# Editing a minibinder against an SRPBCC protein

The target is an SRPBCC domain-containing protein from a Rhodospirillaceae bacterium.

Target sequence: MSNAPEITEAADSTRTLQVSRDFAVPVERLFAAWTDASQTCQWMGPKNVSCRIDRWDFQEGGDYVIVMLSAENKEHAAHGVFGTIDPPNRLTMSWIWQHEGEMQGVETFLDLKFTATTEGASELQLTHTMLPDGEMADAHSDGWQGALECLDAYLAE

Starting binder: RPPLELLGWMFVLYGEDVYDQYTEEEFRAEVERARREDPRMAEVYYRGLERHRRYRRRRRRRRR

Folding the sequences together gives this model.
């Protein structure tokens, strides 16, 4: 069960996006889908967009690179540094798009909180901060909702 | 042109100019097709259409 996404303005005029979604798997399965590179690559790209992991130094301060390949072999990379790693409860990381667009090189941050719920179920609360304006926050809301649908389908396999 | 299967990431990855690659009718048709084929994604698709409409309105105002 998903809650409507929330976008709020911070004191520095950046935007914070919050998206929450329930999953019918134990919290350890949900956490692993975000932290095991071979799993992350199965769902992070939208349908018909392949995903490749170029870097995954999974430790506090380690760096990562996720590459999505669109239909014409156009690459869209996200990269950053892992922050808090608290299995199975929380993962934080910086998130920087590498592409020829307005988000090129803009440092943002993800805070992922994982909570066990009832009957082998779990909830993800995704908070994305330092988004530069409301349009980019809206765009990221659409992107994450699509990615989380892919995650739900992946976990149901 | 970018595939609509990128869903909400289109604006993030391709910027405002991505919406010039589609007419309003083309965008709406793809949203309705996707809604029928994957109802769980309906909200994401409708938000994409709304974003396209806002972009078109802003562009018309800038023409002045």
């Amino acid at each position: 069960m998903s809650n409507a996404p929330e976008i709020t303005e911070a004191a520095d005029s950046t935007r914070t996006l919050q998206v929450s979604r329930d999953f019918a798997v134990p919290v350890e399965r949900l956490f692993a889908a975000w932290t095991d590179a071979s799993q992350t690559c199965q769902w992070m790209g939208p349908k018909n967009v392949s995903c490749r992991i170029d870097r995954w130094d999974f430790q506090e301060g380690g760096d990562y690179v996720i590459v999505m390949l669109s239909a014409e072999n156009k690459e869209h990379a996200a990269h950053g540094v892992f922050g808090t790693i608290d299995p199975p409860n929380r993962l934080t990381m910086s998130w920087i798009w590498q592409h020829e667009g307005e988000m090129q090189g803009v440092e943002t941050f993800l805070d992922l909180k994982f909570t066990a719920t009832t009957e082998g179920a779990s909830e993800l609360q995704l908070t994305h901060t330092m988004l530069p304006d409301g349009e980019m926050a809206d765009a990221h809301s659409d992107g994450w909702q699509g990615a989380l649908e892919c995650l739900d389908a992946y976990l149901a396999e | 042109r970018p595939p609509l299967e990128l869903l909400g990431w289109m604006f993030v990855l391709y910027g405002e100019d991505v919406y010039d690659q589609y007419t309003e009718e083309e965008f709406r048709a793809e949203v309705e097709r996707a809604r029928r084929e994957d109802p769980r994604m309906a909200e994401v698709y409708y938000r994409g259409l709304e974003r396209h409409r806002r972009y078109r309105r802003r562009r018309r105002r800038r023409r002045r």

All structures and binding effects here are computed estimates that only experiments could confirm.

## The binder's helices and the target's Glu149

The first mutant changes binder Ala34, in helix 3, to Ser. Ala34 has no steady contact with the target. How does the mutant compare with the parent sequence, meaning the best design so far?

Prediction: Binding is about the same, so the parent sequence stays. Ser34 makes no steady contact either, though binder Val44 loses touch with target Gln145.

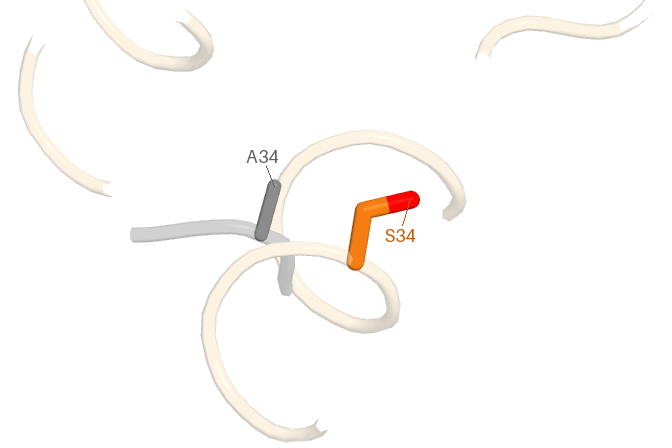
Ala34 to Ser has no target residue close enough to draw; close-ups show old side chains in gray, new ones in orange and target residues in blue. These views use one predicted model apiece and draw its polar contacts as dashes; some don't hold up in repeat predictions, and the text doesn't count them.

Binder Met10, in helix 1, also lacks a steady contact. What does Met10 to Leu do?

Prediction: The edit is expected to help and is carried forward. Leu10 gains no steady partner, so contacts do not explain the result. Leucine may steady the helix.

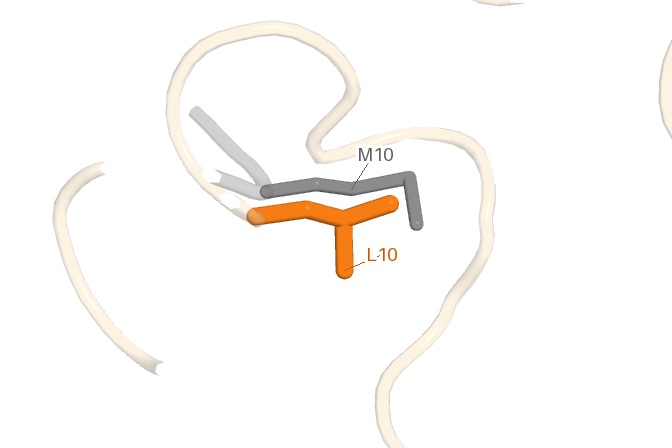
Met10 to Leu, with no target residue within drawing range.

The next mutant combines Ala34 to Ser, Asp38 to Ala in a loop, and Arg56 to Met in helix 4. None of the old residues steadily touches the target. How do they fare together?

Prediction: The mutant is superior by the score and becomes the parent sequence. Ala38 grazes target Glu149, while binder Arg51 and Arg54 lose salt bridges to target Asp138. Removing an acid near Glu149 may ease repulsion, but no single edit can be credited.

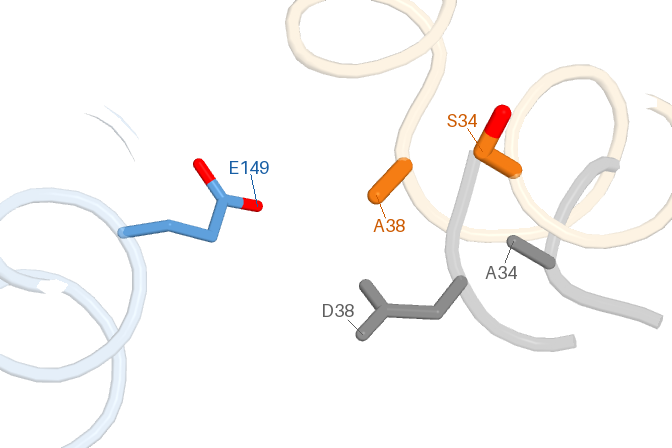
Asp38 to Ala and Ala34 to Ser, with target Glu149.

Binder Met41, in helix 4, rests against target Gln145 and Glu149. Does Met41 to Arg suit this spot?

Prediction: Predicted affinity falls sharply. Arg41 touches Glu149 without forming a salt bridge, and binder Arg40 loses its own bridge to that residue. The position probably needs an uncharged side chain, despite the nearby acid.

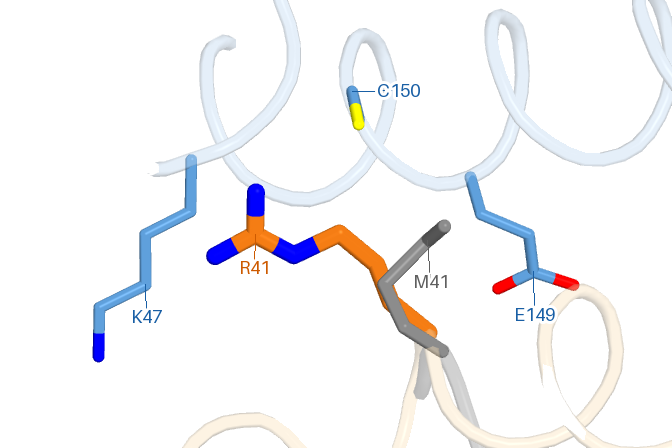
Met41 to Arg beside target Lys47, Glu149 and Cys150, with the old binder overlaid on the new pose.

## The opening loop and helix 1

Binder Pro3, in the opening loop, lies against target Asn48 and Val49. What follows from Pro3 to Leu?

Prediction: The edit is expected to hurt badly. Leu3 holds neither contact, suggesting that proline's rigid ring keeps the loop in place.

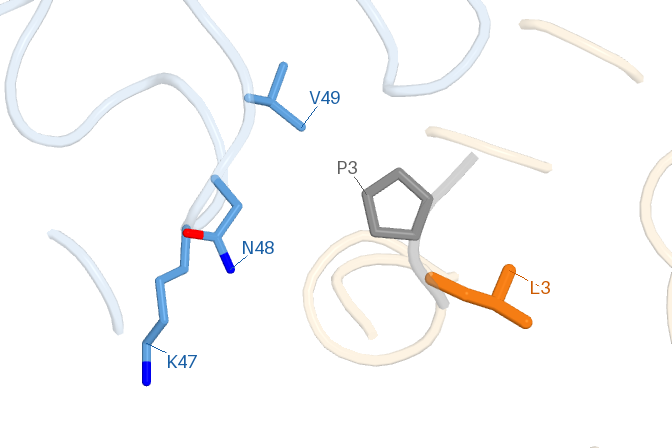
Pro3 to Leu, near target Lys47, Asn48 and Val49.

Binder Phe11 covers target Glu135, Met136 and Ala139, and binder Tyr14 hydrogen-bonds to target His76. What about Phe11 to Lys and Tyr14 to Asp, together with Pro3 to Met beside target Val49?

Prediction: This mutant is far inferior by the score and cannot be placed reliably on the target. Losing the proline, or swapping aromatic rings for charges, could each contribute.

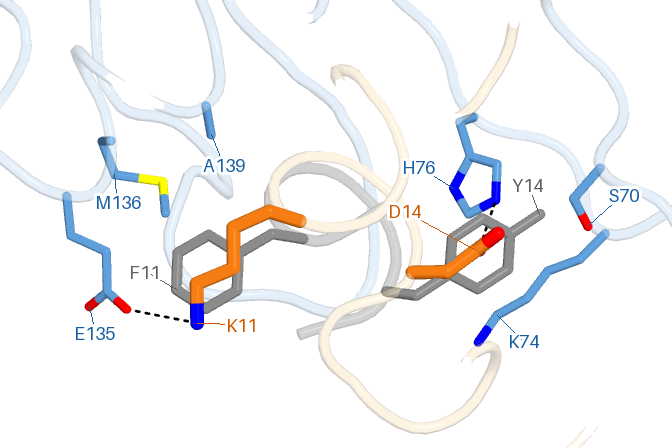
Phe11 to Lys and Tyr14 to Asp, with target residues including His76, Glu135, Met136 and Ala139.

Binder Gly8 skims target Ala139, Asp142 and Gly143, while binder Arg47 forms a salt bridge with Asp142. How do Gly8 to Leu and Arg47 to Tyr fare alongside Phe11 to Trp, over target Met136?

Prediction: The combination is predicted to be very harmful, and its binding position is uncertain. Extra bulk may crowd the target's helix, and tyrosine cannot supply the salt bridge, but these effects are not separated.

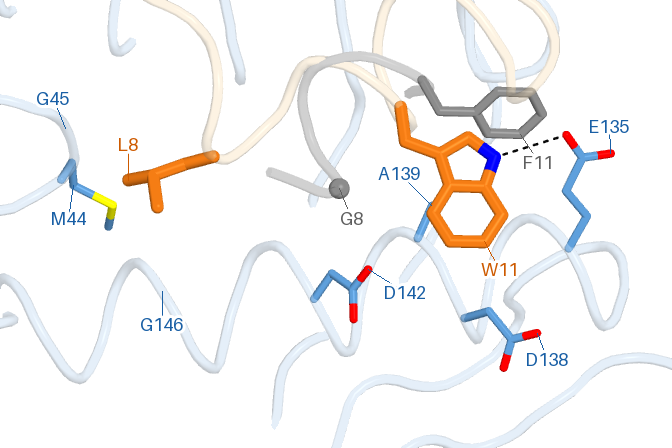
Phe11 to Trp and Gly8 to Leu, with target residues including Glu135, Ala139 and Asp142.

Binder Trp9 nestles among target Trp97, His140, Gly143 and Trp144, and hydrogen-bonds to the Gly143 backbone. Is Trp9 to Tyr a workable exchange?

Prediction: This edit alone is predicted to diminish binding greatly, leaving no dependable model of the complex. A smaller ring tipped with a hydroxyl probably fills this aromatic pocket poorly.

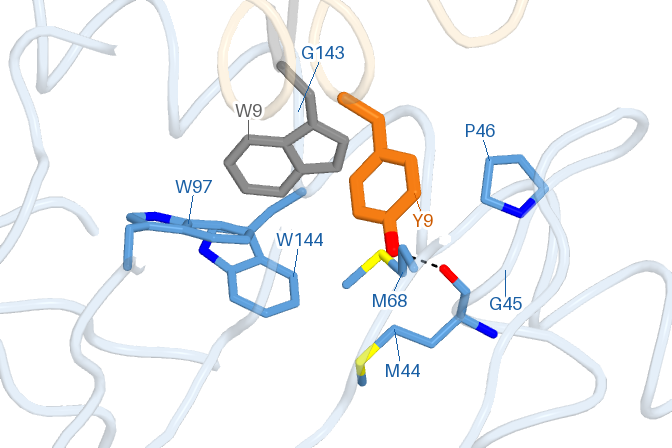
Trp9 to Tyr, among target residues including Trp97, Gly143 and Trp144.

Binder Arg1 makes a backbone hydrogen bond to target Glu72. Binder Val12 sits against target Trp97, Met103, Ala139 and His140, with a backbone bond to His99, and binder Val44 meets target Asp142 and Gln145. What happens with Arg1 to Tyr, Val12 to Asn and Val44 to Asn?

Prediction: Predicted affinity falls steeply, and the binder's placement becomes unclear. Burying polar amides where valines sat is a plausible cost, though no edit is tested alone.

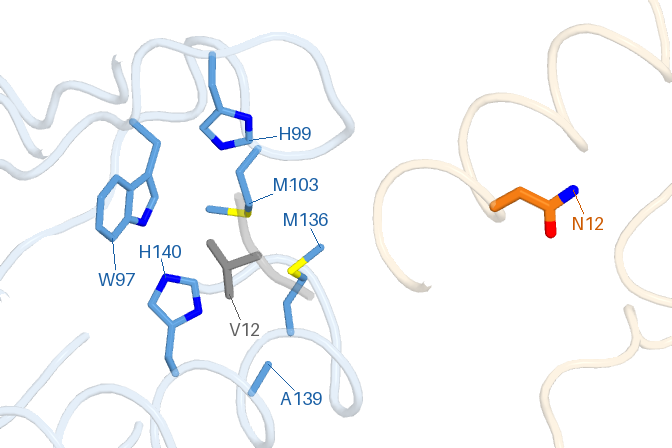
Val12 to Asn, overlaid on the earlier pose, with target residues including Trp97, His99, Met103 and His140.

## Helices 2 and 3 and the contacts around His76

Binder Arg28, in helix 3, has no steady target partner. What does reversing its charge, Arg28 to Glu, do?

Prediction: The edit is predicted to boost binding and joins the parent sequence. Glu28 makes no steady contact, so the effect seems indirect. Binder Trp9, Leu13 and Tyr14 now reach target Leu69, although hydrogen bonds to target Gly143 and His76 and the salt bridge to Glu149 disappear.

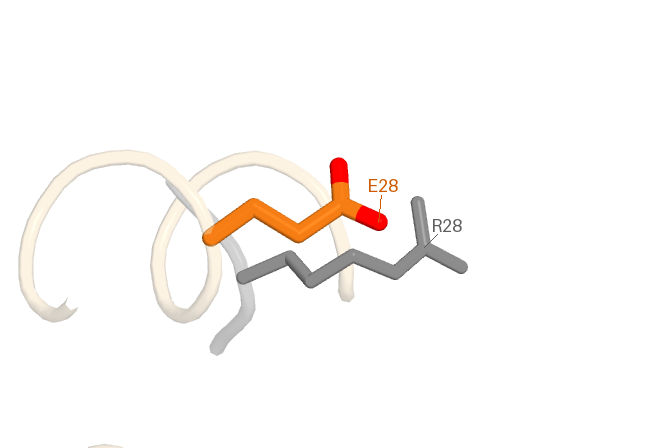
Arg28 to Glu, with no target residue near enough to show.

Binder Leu6 leans on target Pro46 and Val49, and binder Phe11 still covers target Met136 and its neighbors. Binder Tyr14 now bonds to the target's Leu69 backbone and touches Ala71 and His76. How do Leu6 to Ile, Phe11 to Met and Tyr14 to His compare?

Prediction: Together they are expected to hurt considerably. Ile6 keeps its partners, but Met11 and His14 only brush the target, and binder Trp9 and Leu13 lose target Leu69. Looser packing may be responsible.

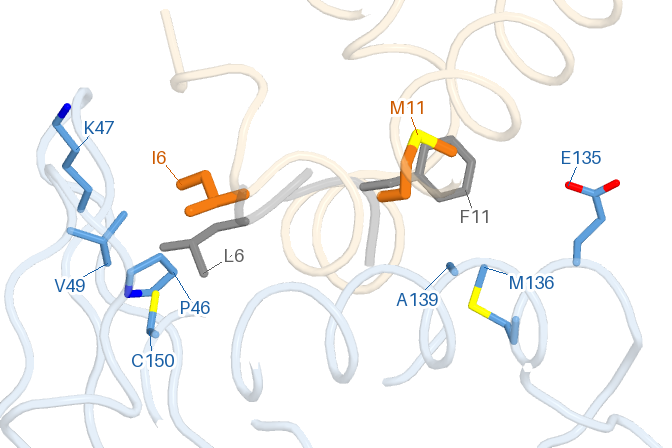
Leu6 to Ile and Phe11 to Met, with target residues including Pro46, Val49, Met136 and Ala139.

Neither binder Asp17, in helix 2, nor Glu43, in helix 4, steadily contacts the target. What comes of Asp17 to Glu with Glu43 to Asp?

Prediction: The pair is predicted to be harmless but no improvement, and is not kept. Both positions retain their charge and remain without target partners.

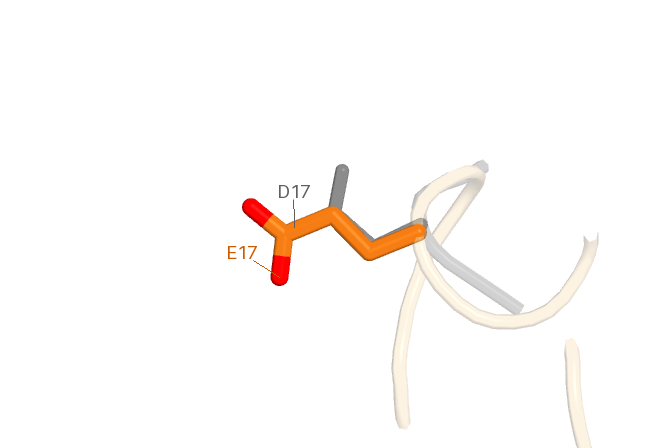
Asp17 to Glu, with no target residue close enough to appear.

What about Asp17 to Glu on its own, at that same noncontacting position?

Prediction: Predicted affinity again holds about level, and the parent sequence stays. Glu17 finds no partner, so the length of this acid seems to matter little.

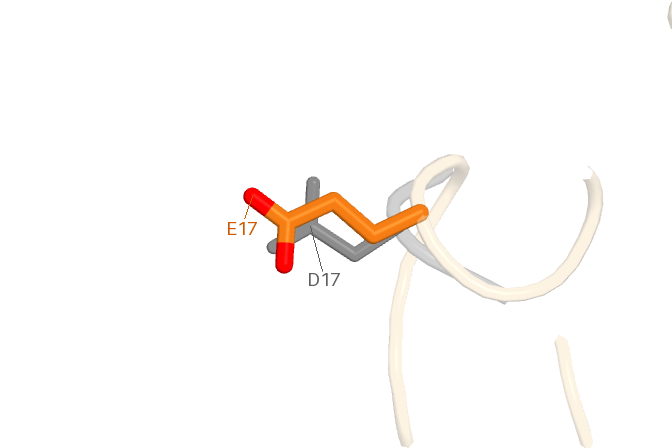
Asp17 to Glu as a single edit, with no target residue drawn.

Binder Tyr14 still engages target Leu69, Ala71 and His76, and binder Arg47 pairs with target Asp142. How does a mutant with Tyr14 to Gln and Arg47 to Lys perform?

Prediction: Predicted affinity rises, and both edits are carried forward. Gln14 has no steady contact, but Lys47 bridges to both Asp138 and Asp142, and binder Arg40 regains its bridge to target Glu149. Better charge pairing may outweigh the lost ring contacts, though neither edit is isolated.

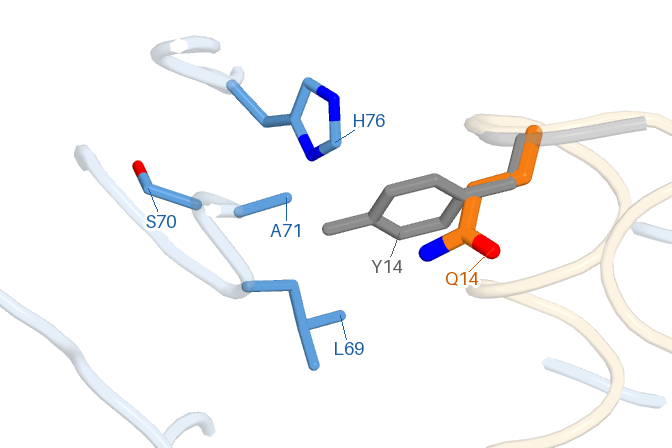
Tyr14 to Gln, near target Leu69, Ser70, Ala71 and His76.

## The target's Trp97 pocket and Pro46 loop

Binder Leu10 lightly touches target Leu69. Binder Leu13 fits against target Leu69, His76, Trp97 and His99, and makes a backbone bond to His99. What do Leu10 to Val and Leu13 to Ser do?

Prediction: The mutant is much inferior by the score, with no trustworthy bound arrangement. Serine would leave a largely nonpolar surface uncovered, and valine may also weaken the helix.

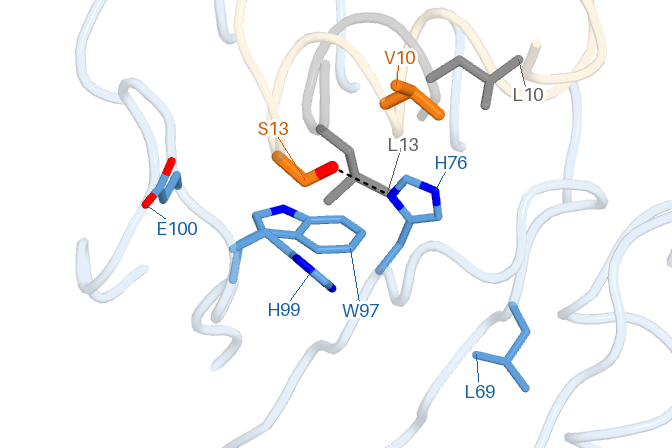
Leu13 to Ser and Leu10 to Val, with target Leu69, His76, Trp97, His99 and Glu100.

Binder Leu6 contacts target Pro46 and Val49, while binder Trp9 and Val12 both meet target Trp97 and His140. What is the effect of Leu6 to Val, Trp9 to Val and Val12 to Lys?

Prediction: These edits are predicted to diminish binding severely, and the docking is unreliable. They probably both empty the pocket and push a charge into it.

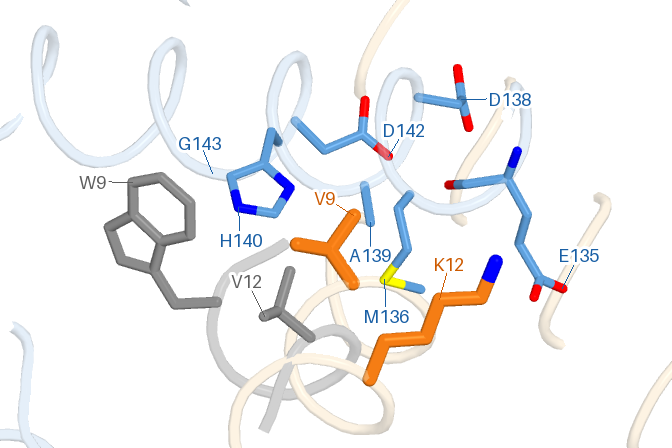
Trp9 to Val and Val12 to Lys, overlaid on the earlier pose, with target residues including Met136, Ala139, His140 and Gly143.

How does Leu6 to Ile fare alone, where the leucine meets target Pro46 and Val49?

Prediction: The edit is expected to hurt greatly. Ile6 keeps both contacts, but binder Pro2 loses target Leu69 and binder Pro3 loses target Val49. Branching next to the backbone may shift the loop. This edit could also account for much of the predicted loss in the earlier mutant containing it.

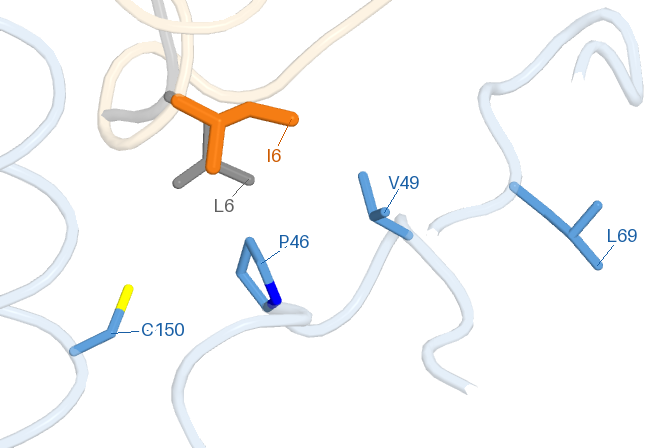
Leu6 to Ile, with target Pro46, Val49, Leu69 and Cys150.

Binder Trp9 spans target Leu69 and the aromatic pocket, and binder Val12 reaches target Trp97, His99, Met103, Ala139 and His140. What about Trp9 to Phe with Val12 to Leu?

Prediction: Predicted affinity falls a long way. Phe9 stays in the pocket but misses Leu69, while Leu12 retains only Ala139 and His140, losing the backbone bond to His99. Shape seems to matter here as well as hydrophobicity.

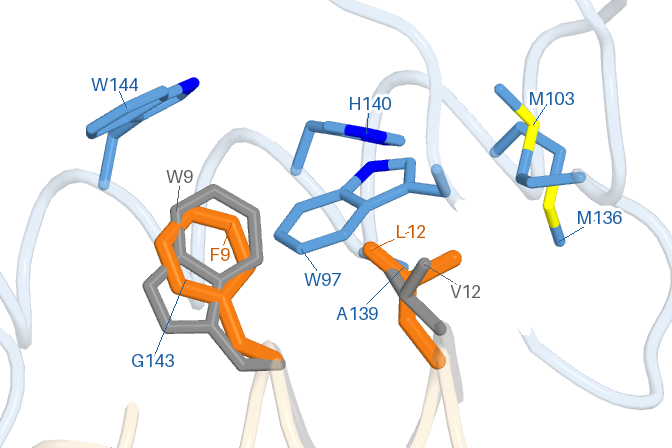
Trp9 to Phe and Val12 to Leu, with target residues including Trp97, Met103, His140 and Trp144.

Binder Glu5, in the opening loop, lies close to the like-charged target Glu149. What does Glu5 to Asp do?

Prediction: The edit is predicted to be very harmful. Asp5 no longer sits by Glu149 and just grazes target Gly146, but binder Pro2 and Trp9 lose target Leu69, and binder Val12 loses its bond to target His99. The shorter side chain may reposition the loop and helix 1.

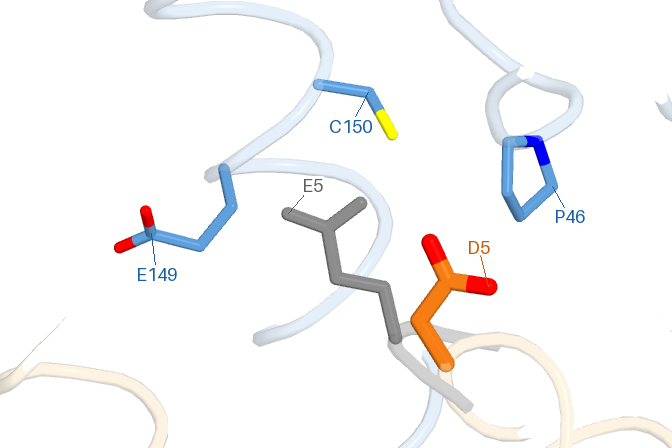
Glu5 to Asp, near target Pro46, Glu149 and Cys150.

## The whole interface

The best design carries Met10 to Leu, Tyr14 to Gln, Arg28 to Glu, Ala34 to Ser, Asp38 to Ala, Arg47 to Lys and Arg56 to Met. It is far superior to the start by the score, and its interface is modelled with confidence.

Final binder: RPPLELLGWLFVLQGEDVYDQYTEEEFEAEVERSRREAPRMAEVYYKGLERHRRYMRRRRRRRR

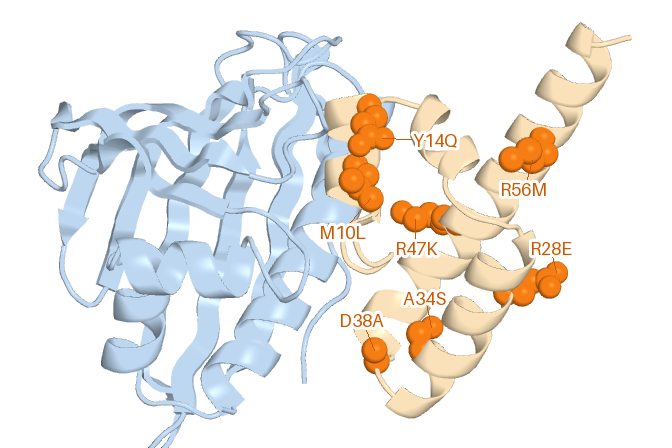
The final complex, with the target pale blue, the binder pale orange and side chains that differ from the start as orange spheres.

The predictions favor a closely fitted hydrophobic helix 1. Binder Trp9 fills the pocket at target Trp97, His140 and Trp144, with compact Val12 and Leu13 beside it making backbone bonds to target His99. Binder Phe11 covers target Met136, and position 10 prefers Leu to Met. In the opening loop, they favor Pro3 and Leu6 against the target's Pro46 and Val49 patch, and Glu over Asp at position 5.

On helix 4, they favor positive charges at binder positions 40, 47 and 51, facing target Glu149, Asp138 and Asp142, with nonpolar Met41 and Val44 against target Gln145. Position 14 can do without an aromatic ring, at least alongside Lys47.

They disfavor arginine at 41, smaller side chains at 9 and even near-matches at 5 and 6. Combined edits also caution against bulk at 8 and polar or charged replacements at 11 to 13. The predicted gains come mostly from edits outside the main contacts, with the hydrophobic anchors left intact.